# Fitting a nanobody to a YCII-related protein

A surface made of helices and loops poses a mixed chemical problem. Its nonpolar side chains favor burial, while its charges and exposed backbone need new partners for the water that a binder displaces. Here a nanobody faces such a surface on a YCII-related domain-containing protein from Actinomycetes.

Target sequence: MSLNSASPSIGRRLFAGQAFVLLVEYTAPLERIDELLDAHRAWLDSHFADGTFLVSGPRVPREGGTILATGESRSQLEQVICHDPFVQAGAARYQIVEFTPTRGPYA

Starting nanobody: QVQLVESGGGLVQSGDSLRLSCTASGRTSGIILMGWYRQAPGKRRELVADILGNRRINYADSVKGRFTISRDNTKDTVYLQMNSLKPEDTAVYYCNAVTSYGLTEYWGKGTQVTVSS

Structure prediction before any mutation:
């Protein structure tokens, strides 16, 4: 945080030293995922608006999704995730990967 | 594109208060960070305060307890309430915004704040 903080990088401002990758794996057929997609996107949009989510997209191949997030803790993210309509319907499960950004233009 | 327009700068005396405003226009729906930087003559530009979304606020140590940042997303506007001003706060204050697409930074032209003793 030291001598380089006079003009912090965008990454420092976004992540405050912690970042999360939320790995979404579909556990239901794509037809069921598509039925839930509008509700899932509304949930995503609320967390883009509050600054928790920074970018998301479907995996290639379309077996799930990925969300780049920031937050105060893993447990905060767990509370956010439990309200995902995919999770509430039993149609997806999550893995949370926490990391400290240390290198790159966004660290 | 995003345009940022600051207002509220001026000349005040030590101990006075001043409120800066910055309104964004253009493609504002993608703005995720807004904030204020300042630059005094001969010094590096420094982050004064910023706000991520509508919840995470950060302040420089030198202004904690005296300055308050707030954001009205319905007006695409960020404010900096500056209380107990000191001559050391004299600087050009710049509005800054960062968009989620490309993490592109936008800057205002700046507004001068001068605090006389």
């Amino acid at each position: 945080m030291s001598l380089n903080s006079a003009s912090p990088s965008i990454g420092r401002r976004l992540f405050a030293g912690q970042a999360f990758v939320l790995l979404v794996e579909y556990t239901a057929p794509l037809e069921r995922i598509d039925e839930l997609l509008d509700a899932h996107r509304a949930w995503l949009d609320s967390h883009f608006a509050d600054g928790t989510f920074l970018v998301s997209g479907p995996r290639v191949p379309r077996e799930g999704g990925t969300i780049l997030a920031t937050g105060e803790s893993r447990s905060q993210l767990e509370q956010v995730i439990c309200h995902d309509p995919f999770v509430q319907a039993g149609a997806a499960r999550y893995q949370i990967v926490e990391f400290t950004p240390t290198r790159g233009p966004y660290a | 594109q995003v345009q940022l327009v600051e207002s509220g700068g001026g000349l005040v005396q030590s101990g006075d208060s001043l409120r800066l405003s910055c309104t964004a226009s253009g493609r504002t729906s993608g703005i995720i960070l807004m904030g204020w930087y300042r630059q005094a003559p001969g010094k590096r530009r420094e982050l004064v305060a910023d706000i991520l979304g509508n919840r995470r606020i950060n302040y420089a140590d030198s202004v904690k307890g005296r300055f308050t940042i707030s954001r009205d997303n319905t007006k695409d506007t960020v404010y900096l309430q500056m209380n107990s001003l000191k001559p050391e706060d004299t600087a050009v204050y710049y509005c800054n915004a960062v968009t989620s697409y490309g993490l592109t930074e936008y800057w205002g032209k700046g507004t001068q704040v001068t605090v006389s003793s």

All structures and binding outcomes here are computer predictions, not measurements.

Numbering runs sequentially along each chain, with no antibody scheme. Target residues are marked as the target's, and all others belong to the nanobody. Each round makes substitutions in the parent sequence, the best design so far, and is judged against it. The starting nanobody has no reliably predicted position on the target.

## The CDR2 and CDR3 loops

Before L103D goes on the order sheet, is it expected to hurt binding? Yes, predicted binding suffers, and the parent sequence stays. A nonpolar leucine in CDR3 becomes a charged aspartate, which is costly to bury. Neither design docks reliably, however, so no particular contact can be blamed.

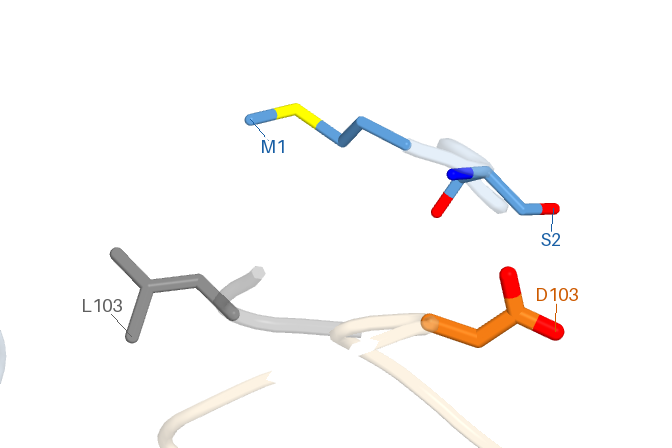
L103D near target M1 and S2, with the old binder laid onto the new pose, the old side chain in gray, the new one in orange and target residues in blue. The close-ups each come from a single predicted structure, whose polar contacts are dashed; only those that persist from model to model count as bonds in the text.

Should D50S with R55A go forward into affinity maturation? No, the pair is predicted to undermine binding. It replaces two charged CDR2 side chains with small neutral ones, giving up possible salt bridges. With no dependable pose before or after, the cause remains unclear.

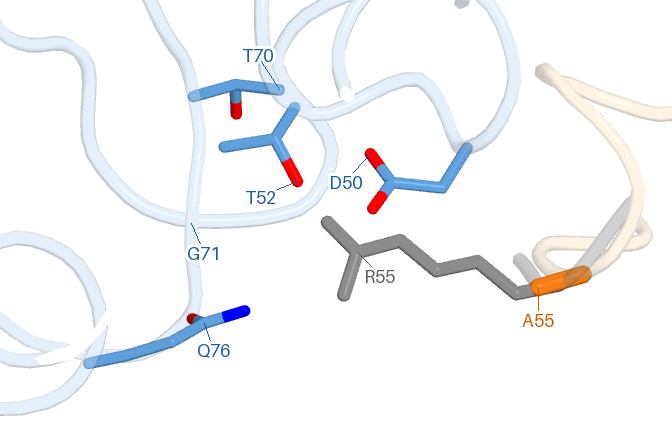
R55A with target D50, T52, T70, G71 and Q76.

Is the nanobody predicted to be a worse binder after R56M? Yes, it binds worse in the model. Methionine keeps much of this CDR2 arginine's length but lacks its charge and hydrogen-bond donors. Those may matter, though neither pose is certain enough to show it.

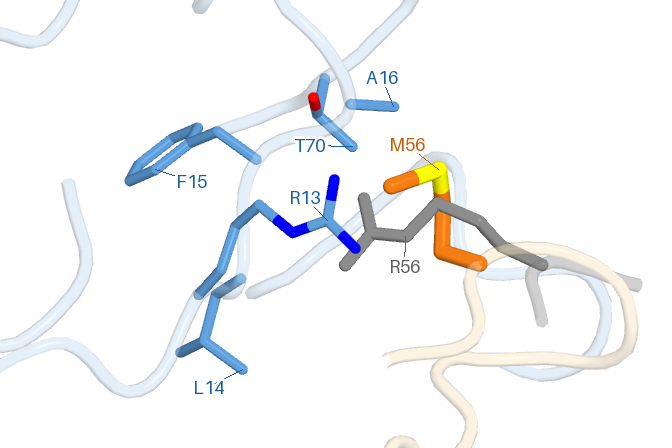
R56M with target R13, L14, F15, A16 and T70.

Would we regret ordering G53R with R56N? Probably, since predicted binding gets worse. CDR2 trades a flexible glycine for arginine, and its arginine at 56 for a shorter, neutral amide. The placement is still uncertain, and the two effects cannot be separated.

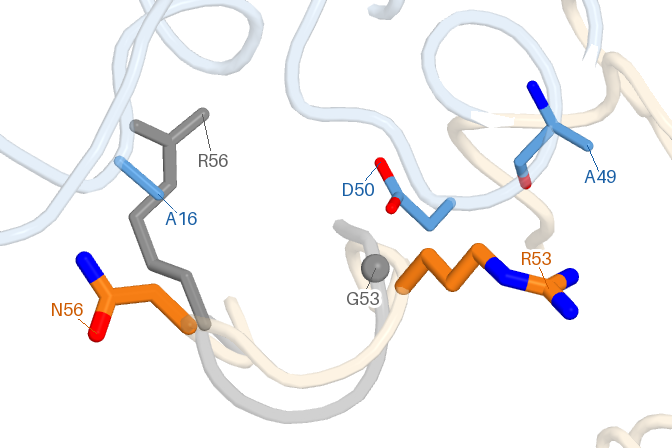
G53R and R56N near target A16, A49 and D50, with the old binder laid onto the new pose.

How is predicted binding affected by S100M? Positively, and this variant becomes the parent sequence. The nanobody now settles into a credible pose, yet the new CDR3 methionine makes no lasting contact with the target. The benefit may be indirect, perhaps through the shape of the loop.

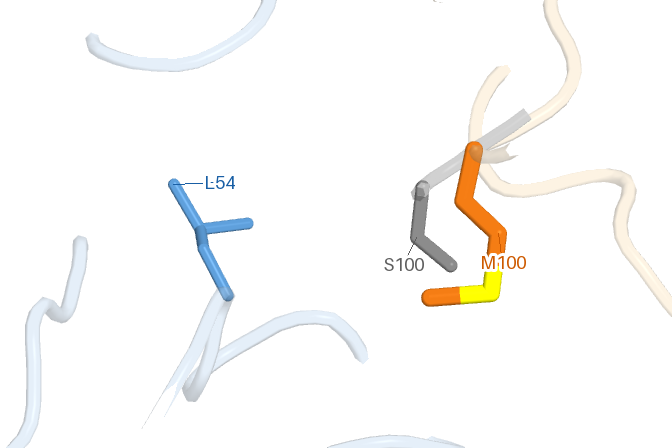
S100M with target L54.

## The surface around target L14

Would a variant with L52F and G102R bind more weakly than the parent sequence, or more strongly? Far more weakly, the model predicts, so both are discarded. In the parent sequence, L52 of CDR2 rests against target L14 and G51, while G102 of CDR3 has no stable contact. The variant loses its defined pose. A rigid ring may crowd the space at 52, or replacing glycine may strain CDR3.

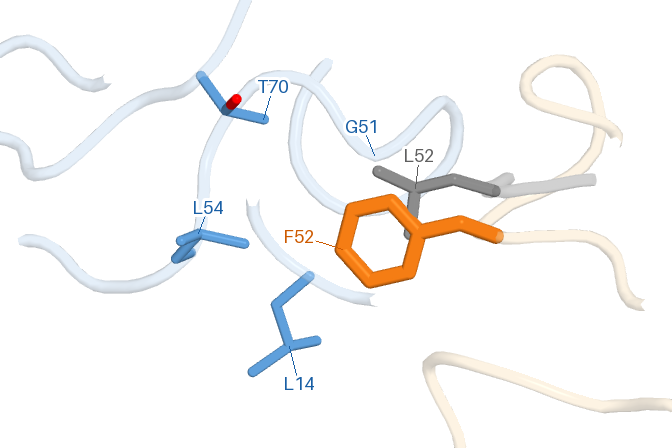
L52F with target L14, G51, L54 and T70.

Before we order L52M with R56Y, are they expected to hurt binding? Yes, predicted binding suffers badly. Besides altering the packing at 52, the pair removes an arginine that hydrogen-bonds to target T70 and to the backbone of target R13 and L14. No reliable pose remains. Tyrosine's single hydroxyl is probably a poor replacement for arginine's several donors, although L52M may share the blame.

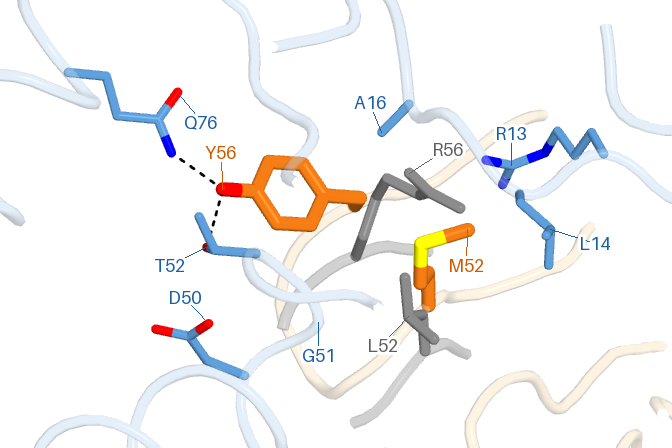
L52M and R56Y with target R13, L14, A16, D50 and G51.

Should L52D, R56G, Y59I and L103F go forward together? No, they are predicted to undermine binding severely. In CDR2, a charge replaces the leucine lying on target L14, glycine removes the hydrogen-bonding side chain at 56, and Y59 has no steady contact to lose. In CDR3, a ring replaces the leucine that sits against target I10, L14 and Y106. The pose becomes uncertain, and several of these changes could be responsible.

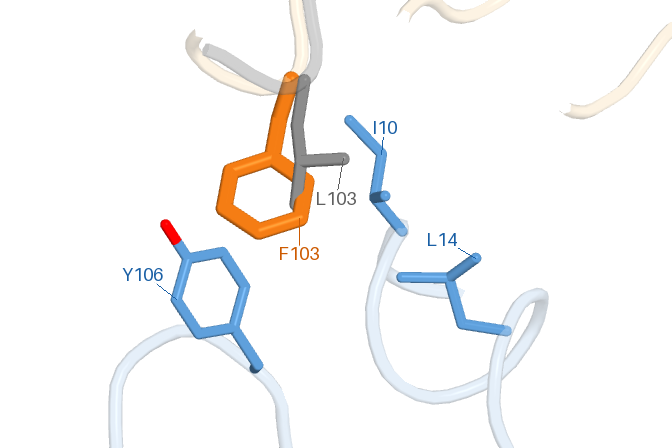
L103F with target I10, L14 and Y106, the variant laid onto the earlier design's pose.

Is the nanobody predicted to be a worse binder after L52V, N54T, N58E and M100T? No, it binds better in the model, and all four enter the parent sequence. The smaller V52 only grazes target R13, L14 and D50. Where N54 brushed target D50, T54 forms a backbone-to-backbone hydrogen bond with it. E58 lies against target M1 and L3, whereas N58 had no regular partner. Position 100 still makes no steady contact, so methionine is not essential there.

Elsewhere, framework L47 comes to rest on target R13, and R55 loses a salt bridge to target D50. The new contacts may outweigh that loss, but no single substitution can take the credit.

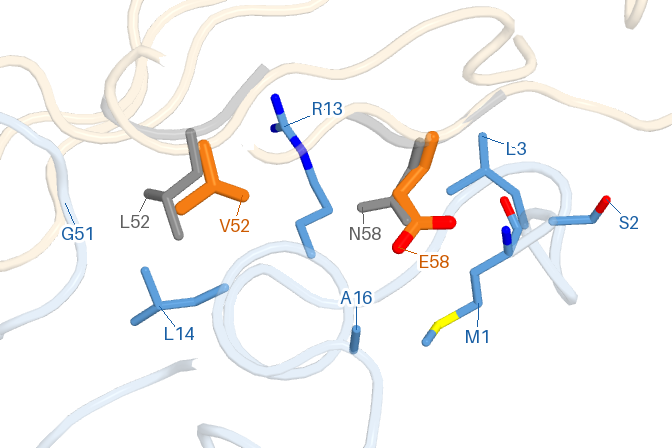
L52V and N58E with target M1, L3, R13, L14 and G51.

## The stretch from target I10 to R13

Would we regret ordering V98T? Probably, because predicted binding gets much worse, and valine stays. V98 in CDR3 packs against target I10, and the threonine variant has no dependable pose. The two side chains have nearly the same shape, but threonine carries a hydroxyl in place of a methyl. This suggests that the spot tolerates a polar group poorly.

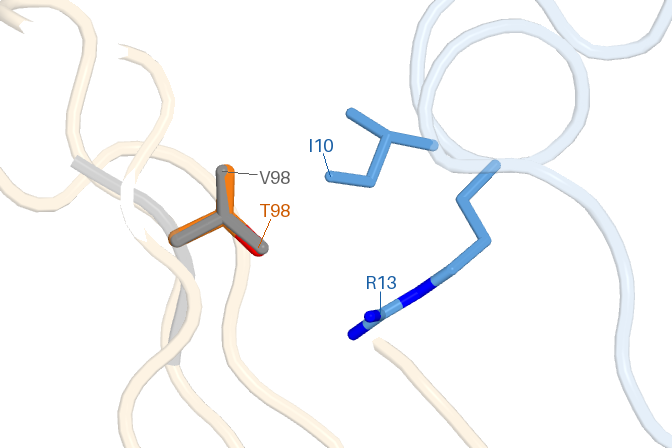
V98T with target I10 and R13, the variant laid onto the earlier design's pose.

How is predicted binding affected by R56F with L103Y? Very negatively, and neither is kept. R56 hydrogen-bonds to the backbone of target R13 and L14, which phenylalanine's ring cannot do. L103 lies against target I10 and Y106, where tyrosine adds bulk and a hydroxyl. Either change could explain why the variant no longer docks reliably.

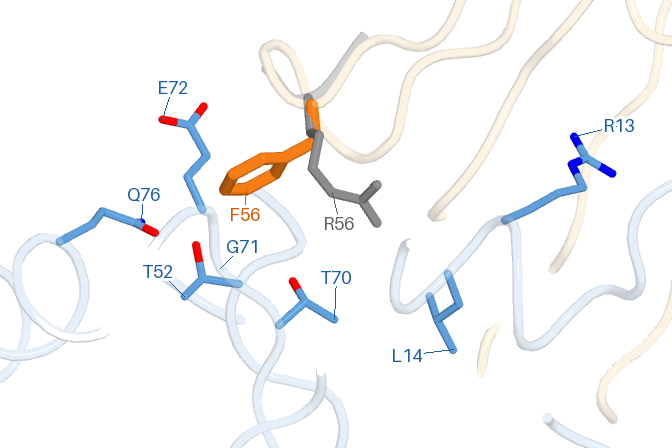
R56F with target R13, L14, T52 and T70, the variant laid onto the earlier design's pose.

Would a variant with Y101R and L103I bind more weakly or more strongly? Far more strongly, the model predicts, and it becomes the parent sequence. Position 101 has no steady target contact before or after, and I103 gives up leucine's packing on target I10 and Y106.

The gains appear in CDR2. V52 settles against target G51, R55 hydrogen-bonds to the backbone of target S46, and T54 moves its backbone hydrogen bond from target D50 to target A49. The two CDR3 substitutions may let the nanobody seat better as a whole, but their own contacts do not explain the gain.

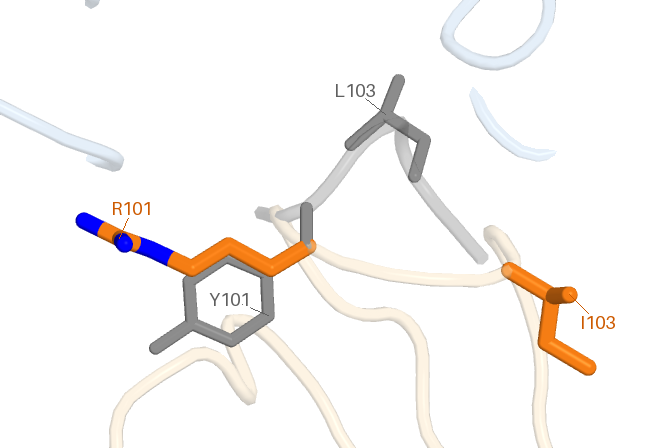
Y101R and L103I, with the old binder laid onto the new pose and no target residue close enough to be drawn.

Before V98I goes on the order sheet, is it expected to hurt binding? Yes, predicted binding suffers greatly, so valine stays. V98 touches target I10 and Y106, while the larger isoleucine touches target I10, R13 and L14. Meanwhile the framework loses contacts: E46 leaves target A6, and L47 loses both its backbone hydrogen bond to target A6 and its packing on target R13. The extra carbon may wedge the surfaces apart. Taken with V98T, this suggests that both size and nonpolar character matter here.

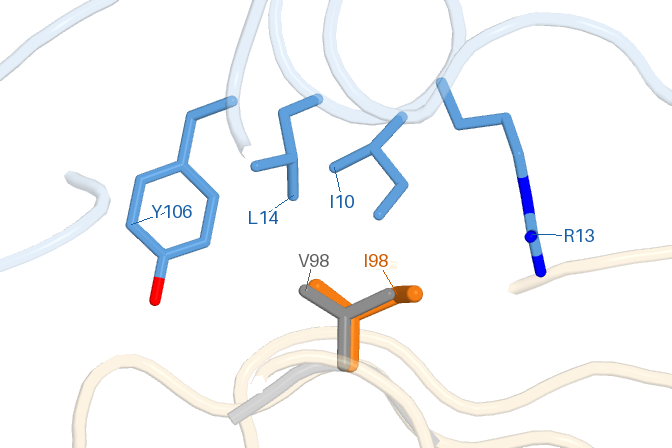
V98I with target I10, R13, L14 and Y106.

## CDR2 and the neighboring surface

Should R56P go forward into affinity maturation? No, it is predicted to undermine binding sharply. In the parent sequence, R56 hydrogen-bonds to the backbone of target R13, L14 and G51, and lies against target A16 and G51. Proline offers no donors and constrains the loop, and no trustworthy pose remains. Every replacement tried at 56 lacks arginine's guanidinium group, whose ability to reach several backbone carbonyls at once probably suits this site.

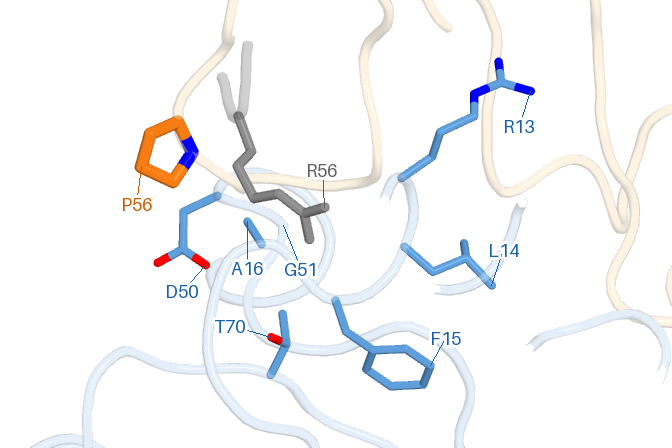
R56P with target R13, L14, A16 and G51, the variant laid onto the earlier design's pose.

Is the nanobody predicted to be a worse binder after E58M, N96Y, T99V and E105N? Yes, it binds far worse in the model, and none is kept. Position 58 in CDR2 moves from target M1 to target P8 and R13. In CDR3, Y96 packs against target I10 instead of making asparagine's hydrogen bond to target R13. V99 only skims target Y106, to which T99 made a hydrogen bond through its backbone. N105 hydrogen-bonds to target Y106, but glutamate's salt bridge to target R13 and its contact with target I10 are gone.

The pose shifts as well. L47 gains a backbone hydrogen bond to target S7, while L33 and Y37 leave target R13 and E46 leaves target A6. Stripping partners from target R13 is a plausible cause, though the four effects are not separated.

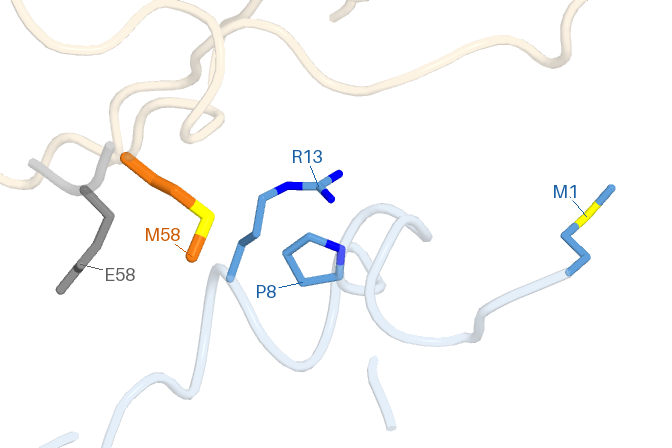
E58M with target M1, P8 and R13.

Would we regret ordering R55W? Probably, since predicted binding gets much worse, and the parent sequence stands. R55 hydrogen-bonds to the backbone of target S46, pairs backbone to backbone with target A49, and lies along target A49 and D50. Tryptophan instead bonds to the backbone of target D50 and rests on target T70, G71 and E72.

The nanobody shifts, so that I32 trades target L14 for target G51, T54 bonds to the backbone of target D50, and I103 reaches target I10. However, the nanobody's D50 no longer packs against target R13, and V52 leaves target G51. The broad ring seems unable to occupy arginine's place without displacing the rest.

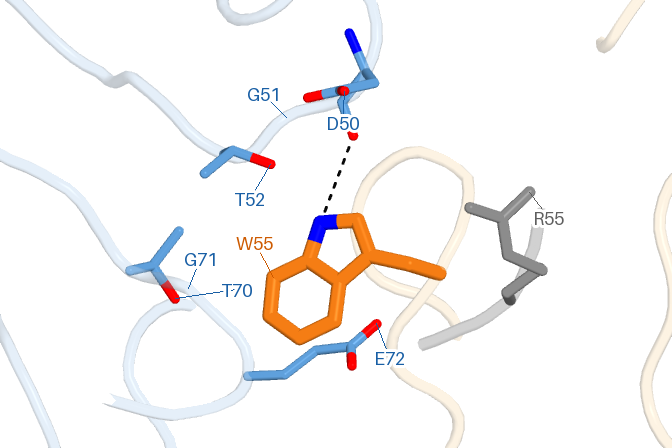
R55W with target D50, T70, G71 and E72, the old binder laid onto the new pose.

## The whole interface

The best design comes from round 12 and carries L52V, N54T, N58E, S100T, Y101R and L103I. Its modelled interface is confident, and it is predicted to bind far better than the starting nanobody.

Final sequence: QVQLVESGGGLVQSGDSLRLSCTASGRTSGIILMGWYRQAPGKRRELVADIVGTRRIEYADSVKGRFTISRDNTKDTVYLQMNSLKPEDTAVYYCNAVTTRGITEYWGKGTQVTVSS

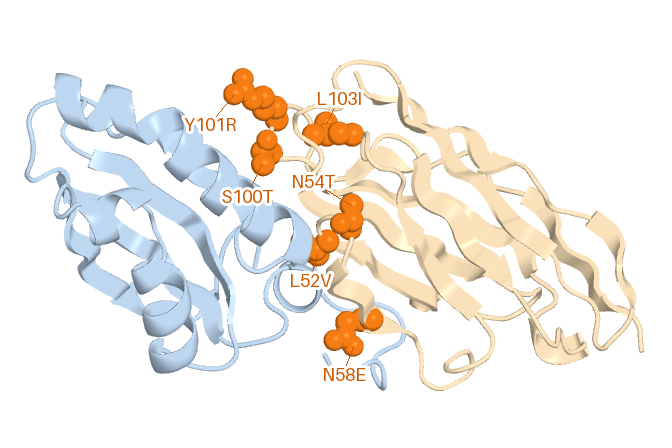
The final complex, with the target in pale blue, the binder in pale orange and side chains that differ from the start as orange spheres.

The predictions favor a binder that surrounds target R13. Nanobody D50 and E105 supply acidic side chains for salt bridges, Y37 and N96 supply hydrogen bonds, and L33 and L47 pack alongside. Nonpolar side chains cover the neighboring helix surface, with I32 and L33 on target L14 and V98 on target I10 and Y106. At 98, valine is favored over both a polar lookalike and a slightly larger side chain.

The target's exposed backbone is the other main attachment. The predictions favor arginine at 56, reaching target R13, L14 and G51, and at 55, reaching target S46, with a compact V52 nearby. The nanobody's own backbone adds bonds from T54 and R55 to target A49, from R45 and L47 to target S7 and A6, and from T99 to target Y106.

The changes to avoid, according to these predictions, are replacing either CDR2 arginine, altering V98, and removing the polar partners of target R13. Aromatic rings at 52 and 103 also fare poorly, though they appear only alongside other substitutions. Positions 100, 101 and 103 in CDR3 remain worth exploring, since changes there can improve predicted binding without making any steady contact with the target.